Side-chain swaps in a minibinder against phosphoribosyl-ATP pyrophosphatase

The starting design is a 77-residue minibinder that rests mainly through its first and third helices on a helical surface of phosphoribosyl-ATP pyrophosphatase from Pseudomonadota. All structures and binding effects described here are computed, not measured.

Target: MTSSNQTLERLAAVIESRKGGDPQASYVARLFHKGTDAILKKVGEEATETVMAAKDGDTAKIVYEVADLWFHSMVALAHFGLGPEQVLAELERREGLSGLEEFARRGAPAPAAGSDKEANTP

Starting design: GPETREDRQLRTQREVMLANGISEADFQIAAKFFRRADSDDETVVALTEAEYRRGLRLFAQLLALLVIAFVRALAAQ

Predicted structure:
Amino acid sequence: MTSSNQTLERLAAVIESRKGGDPQASYVARLFHKGTDAILKKVGEEATETVMAAKDGDTAKIVYEVADLWFHSMVALAHFGLGPEQVLAELERREGLSGLEEFARRGAPAPAAGSDKEANTP
Amino acid sequence: GPETREDRQLRTQREVMLANGISEADFQIAAKFFRRADSDDETVVALTEAEYRRGLRLFAQLLALLVIAFVRALAAQ
Repeated sequence: MTSSNQTLERLAAVIESRKGGDPQASYVARLFHKGTDAILKKVGEEATETVMAAKDGDTAKIVYEVADLWFHSMVALAHFGLGPEQVLAELERREGLSGLEEFARRGAPAPAAGSDKEANTP
Repeated sequence: GPETREDRQLRTQREVMLANGISEADFQIAAKFFRRADSDDETVVALTEAEYRRGLRLFAQLLALLVIAFVRALAAQ
């Protein structure tokens, strides 16, 4: 049985391989060619489709549209030099915070992402 | 004319945004952002820099609101 990480890794590799490709030969290459705003539009459209499918109560369509949303989100990640591994790591970080790590962090802010005390430019 | 899939998408987006306090005018800025993002077409209305930045922020709000609407719709099932 293929793990969900392996499926996401294979899909991310296919998406990455389309960067700089022929826009007429590949839908993903066409999205990369059109750029950030076109990719973001597709993400918004597929997110809207998930709401529509859920309001319709169509469970098969919900799965279909969530998969399309995830796919286009991965295209957006790849466009910015990222992959699903960064998202999975962030989700694992949030899961780890539900126990001992959240307890340990009560008195210590998270400094690595940038200090909140000086992050806002005056 | 008859409602297309694109019309239903826009209606859904508008309903979600208006229900959460985003004005009709701000929805129209977000809609302009979507039209510009999709089109090589010279008929696309040009966005000012302020409208573009506002549209991008409104798009981020819309994504968050769509997640919430999705969860609410699932809970009602």

On binder helix 3, F59, L66 and F70 cover a largely nonpolar strip running from target L40 to A54. Helix 1 lies against target E45, T48, E49 and M52, while a binder loop reaches target K34, D37 and K41. Each candidate is compared with the baseline, the best design so far, and all swaps are in the binder.

Candidate 1 combines Q9->I with A37->F and ranks worse. Isoleucine cannot keep Q9's hydrogen bond to target E49, and phenylalanine adds bulk to the loop beside target D37 and K41. With no reliable pose, the cause is unresolved, and the starting design remains the baseline.

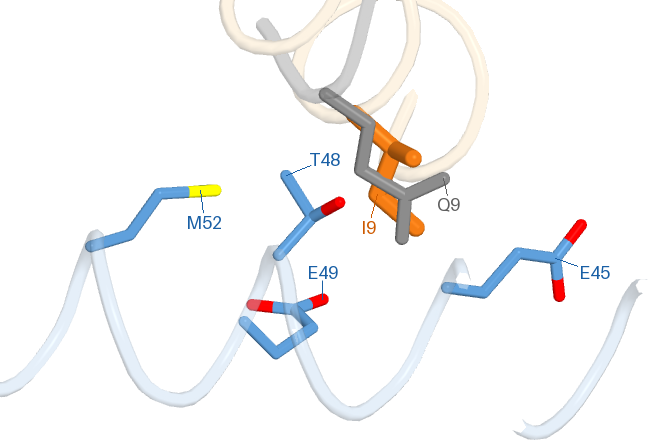
Q9->I near target E45, T48, E49 and M52, with the old side chain gray, the new one orange and target residues blue. Only one of the repeated predictions is pictured each time, with dashes for its possible hydrogen bonds; a bond that most other predictions lack is treated as absent in the text.

With R8->W and Q77->N, candidate 2 has much lower predicted affinity. Binder R8 lies against target M52 and forms a salt bridge with D56, which tryptophan cannot make, while the binder's terminal Q77 only grazes the target. The new contacts are uncertain.

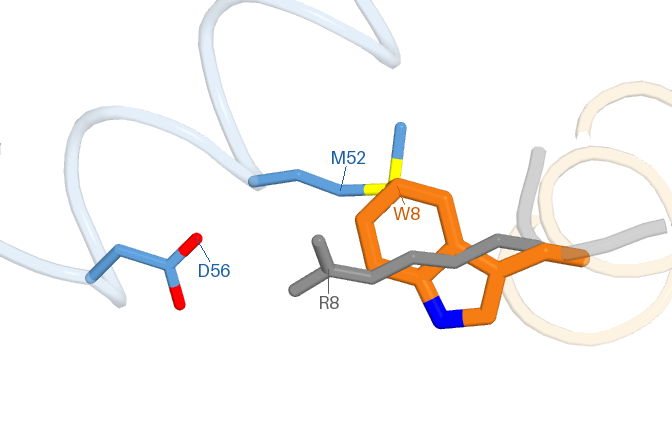
R8->W beside target M52 and D56.

Candidate 3 carries R8->D and F33->V, and the modelled interface deteriorates. Aspartate may repel target D56, and valine may not reach target D37 from helix 2 as F33 does, but no dependable pose confirms either idea.

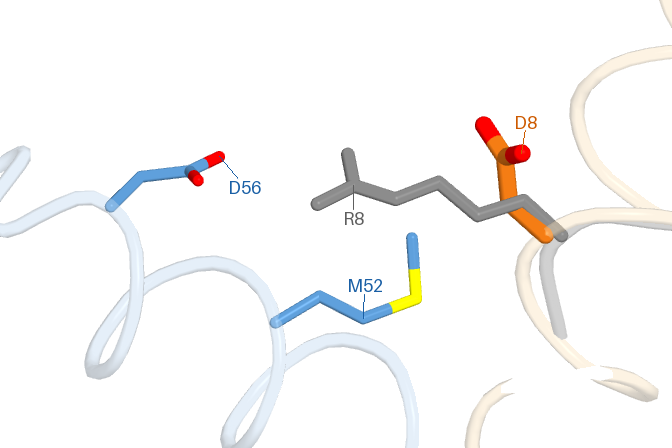
R8->D beside target M52 and D56.

In candidate 4, R8->K and F70->Y are predicted to diminish binding. Lysine keeps the charge, whereas tyrosine adds a hydroxyl to a ring nestled among target T50, V51, A54, I62 and V66. Burying that polar group may be costly, although its placement is uncertain.

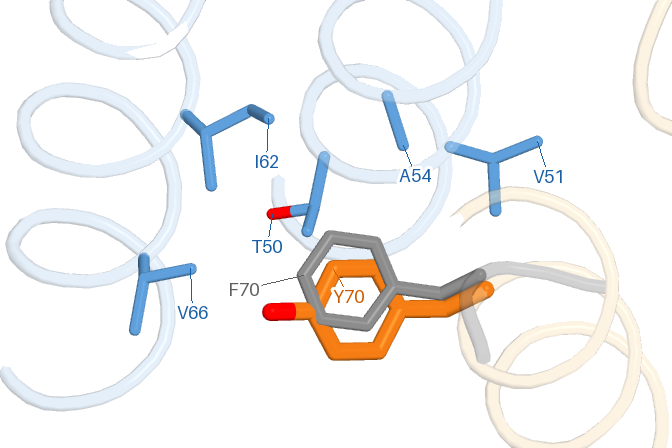
F70->Y among target T50, V51, A54, I62 and V66.

Candidate 5 pairs R8->I with Q13->H and ranks far worse. Helix 1 loses the charge facing target D56, and histidine may fail to reproduce Q13's hydrogen bond to target T48. No clear pose emerges to distinguish these effects.

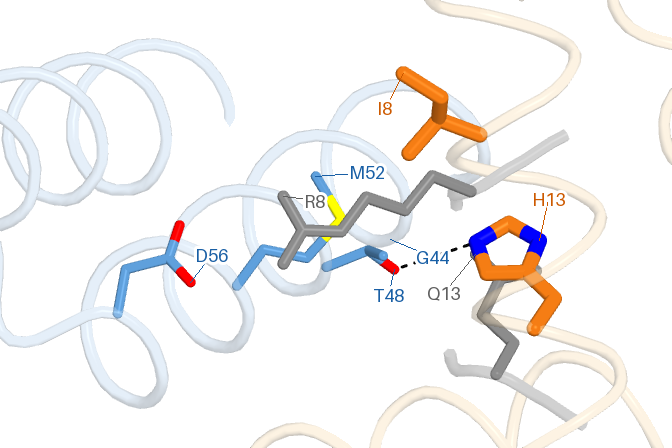
Q13->H and R8->I with target G44, T48, M52 and D56.

R5->N and T12->W give candidate 6 a lower predicted affinity. In the baseline, R5 touches target E49, and the small T12 fits against target T48, V51 and M52. Tryptophan plausibly crowds that site, but the new arrangement is unresolved.

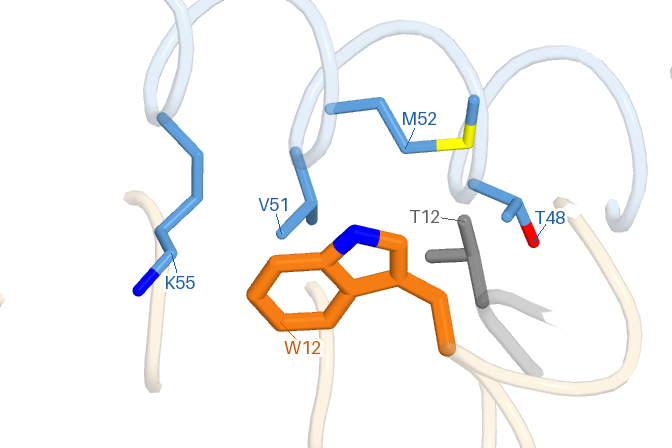
T12->W facing target T48, V51, M52 and K55.

Candidate 7, with A37->I and L66->H, ranks worse. The loop gains a branched side chain near target K41, and a polar ring replaces the leucine covering target A47, T48 and V51. Poorer nonpolar packing is a possible cause, though there is no trustworthy pose to show it.

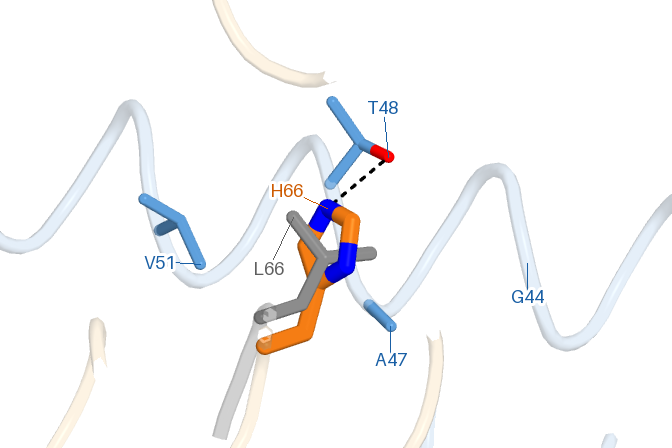
L66->H over target G44, A47, T48 and V51.

When candidate 8 joins R8->K to F70->H, the modelled interface deteriorates sharply. It differs from candidate 4 only at binder position 70. Neither has a reliable pose, but the larger drop suggests that the smaller, more polar histidine suits this hydrophobic patch even less than tyrosine.

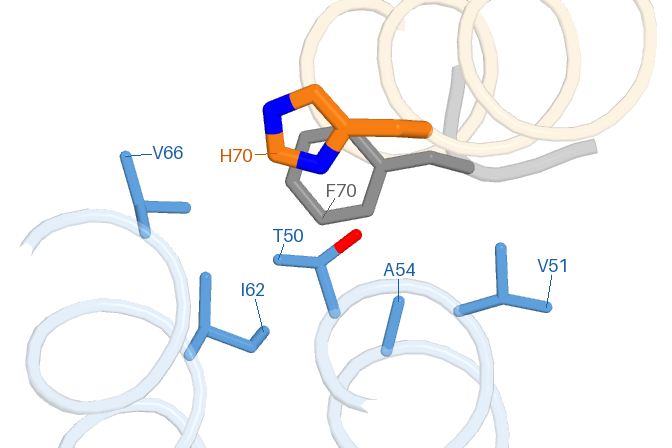
F70->H, laid onto the earlier design's pose, among target T50, V51, A54, I62 and V66.

Candidate 9 introduces F59->E and L66->Y, and predicted affinity is far lower. A charge replaces the ring lying on target L40 and G44, and a bulky aromatic replaces the leucine over target A47. Either could disturb helix 3, whose position is now uncertain.

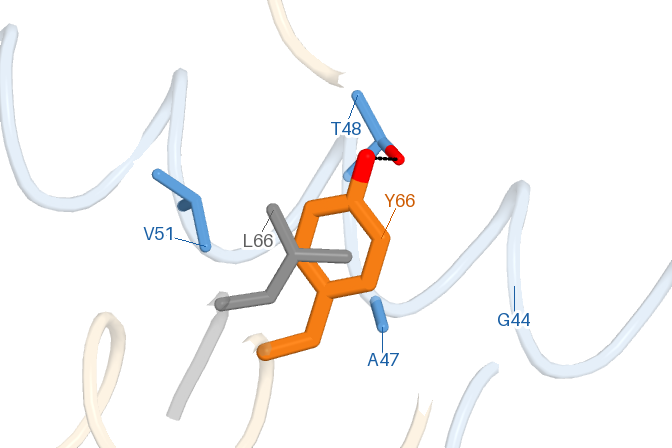
L66->Y over target G44, A47, T48 and V51.

Candidate 10 combines Q9->I with L56->K and ranks far better, becoming the baseline. On helix 3, L56 only brushes target L40, whereas K56 forms a salt bridge with target D37. Binder I9 still lies against target E45 and T48 but loses the hydrogen bond to E49. Elsewhere, binder R5 gains salt bridges to target E45 and E46 while nearing the like-charged K42. The bridge from binder R8 to target D56 disappears, so it seems dispensable here, and binder L63 loses contact with target V43. The new charge pairs may explain the gain, but neither swap is tested alone.

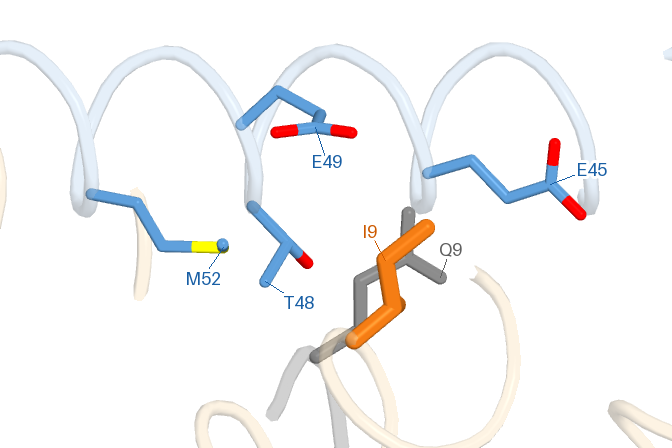
Q9->I near target E45, T48, E49 and M52.

In candidate 11, T12->H and Y52->T are predicted to diminish binding greatly. Histidine may crowd target T48 and M52, and threonine is probably too short to keep Y52's hydrogen bond from helix 3 to target D37. The pose is too uncertain to check.

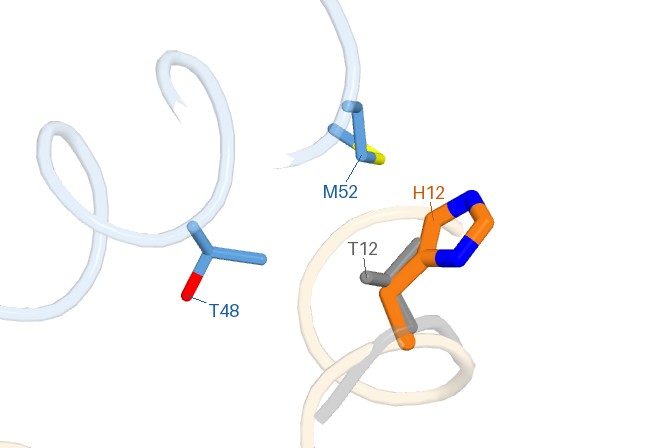
T12->H facing target T48 and M52.

Candidate 12 carries F34->W and F59->Y and has lower predicted affinity. Both rings keep their packing partners and add hydrogen bonds, W34 from helix 2 to target E45, and Y59 to the backbone of target K41. However, K41 loses its backbone hydrogen bond with binder position 34 and its salt bridge with binder E6, which may outweigh those additions.

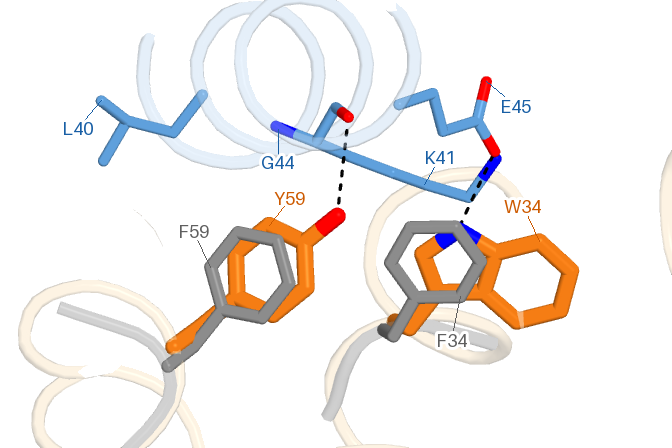
F59->Y and F34->W with target L40, K41, G44 and E45.

With D40->Y and L66->F in candidate 13, the modelled interface deteriorates markedly. Tyrosine cannot keep the salt bridges from the binder's loop residue D40 to target R30 and K34, and phenylalanine may fit poorly over target A47 and T48. No dependable pose separates these possibilities.

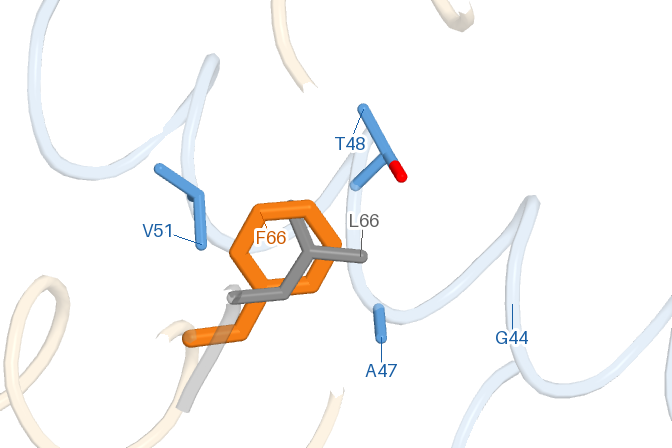
L66->F over target G44, A47, T48 and V51.

Candidate 14 makes two loop swaps, D38->G and V45->P, which are predicted to boost binding and are carried forward. Binder D38's salt bridge to target K34 and contact with K41 give way to a backbone hydrogen bond between G38 and K34. Binder position 45 has no lasting target contact before or after. Glycine's flexibility or proline's rigidity may favor a suitable loop shape.

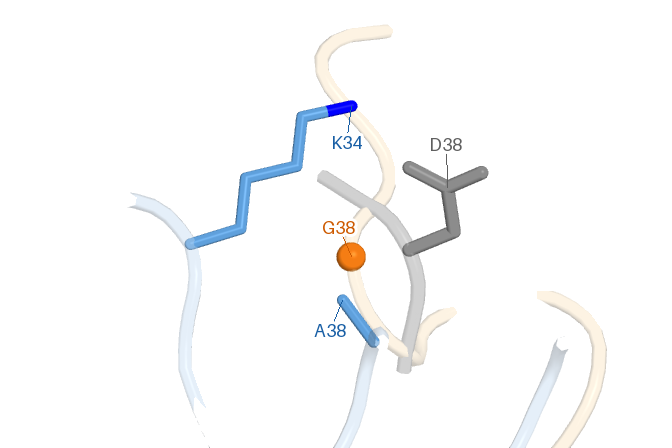
D38->G near target K34 and A38, with the old binder laid onto the new pose.

Candidate 15, with L66->G and L74->A, ranks far worse. Both swaps trim leucines from helix 3, one covering target A47, T48 and V51 and the other resting on target A54. Lost nonpolar packing and glycine's tendency to loosen helices are plausible causes, but the binder cannot be placed reliably.

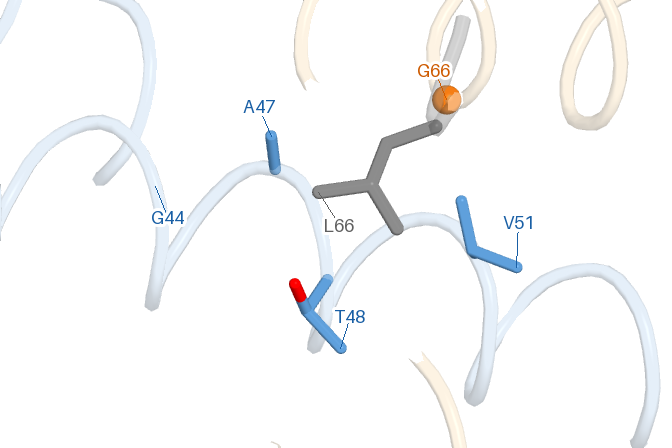
L66->G over target G44, A47, T48 and V51.

A37->Q and V67->P give candidate 16 a higher predicted affinity, and both enter the baseline. Like alanine, Q37 lies against target D37 and K41, but it adds a backbone hydrogen bond with K41. Neither residue at binder position 67 steadily touches the target, although proline could bend helix 3. Binder T12 gains contact with target V51, while binder F33, F59 and L66 lose contact with target D37, G44 and V51, respectively. These mixed changes do not clearly explain the result.

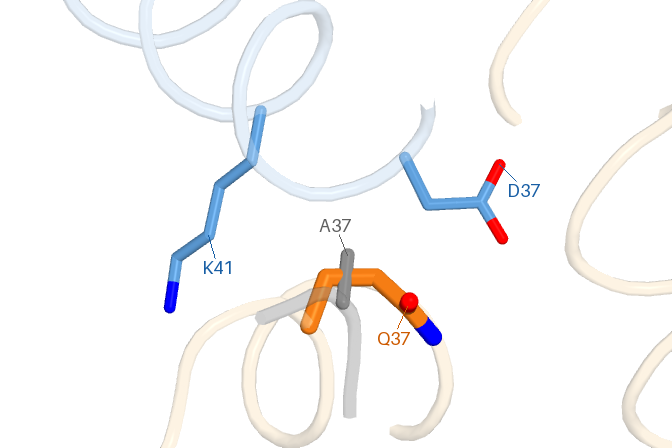
A37->Q beside target D37 and K41.

Candidate 16 is the best design overall and ranks far better than the start, with a confidently modelled interface. It carries Q9->I, A37->Q, D38->G, V45->P, L56->K and V67->P.

Final design: GPETREDRILRTQREVMLANGISEADFQIAAKFFRRQGSDDETVPALTEAEYRRGKRLFAQLLALLPIAFVRALAAQ

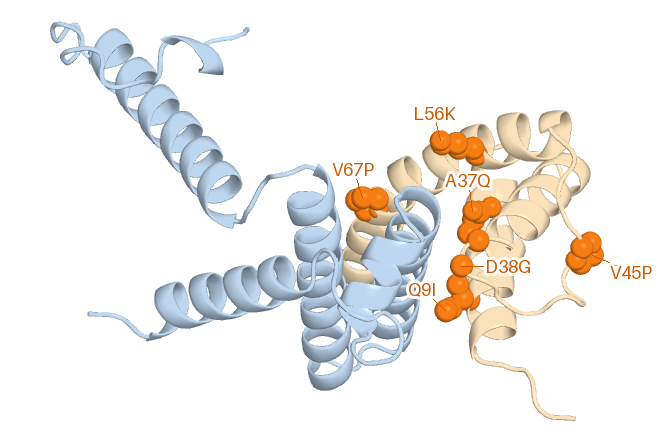
The whole final complex, with the target pale blue, the binder pale orange and the side chains that differ from the start as orange spheres.

Against this target, the predictions favor a nonpolar center flanked by complementary charges, although paired swaps make each single-position preference an inference. Binder F59, L66 and F70 cover the strip from target L40 to A54, supported by F34, I9, a small T12 and a hydrogen-bonding Q13. At the edges, binder R5 meets target E45, E46 and E49, binder K56 and Y52 engage target D37, and the acidic binder residues E6 and D40 pair with target K41 and K34. Binder Q37 and G38 add backbone hydrogen bonds with those same lysines. The predictions disfavor designs with rings at binder positions 12 or 66, glycine at 66, or polar or charged replacements for F59 and F70.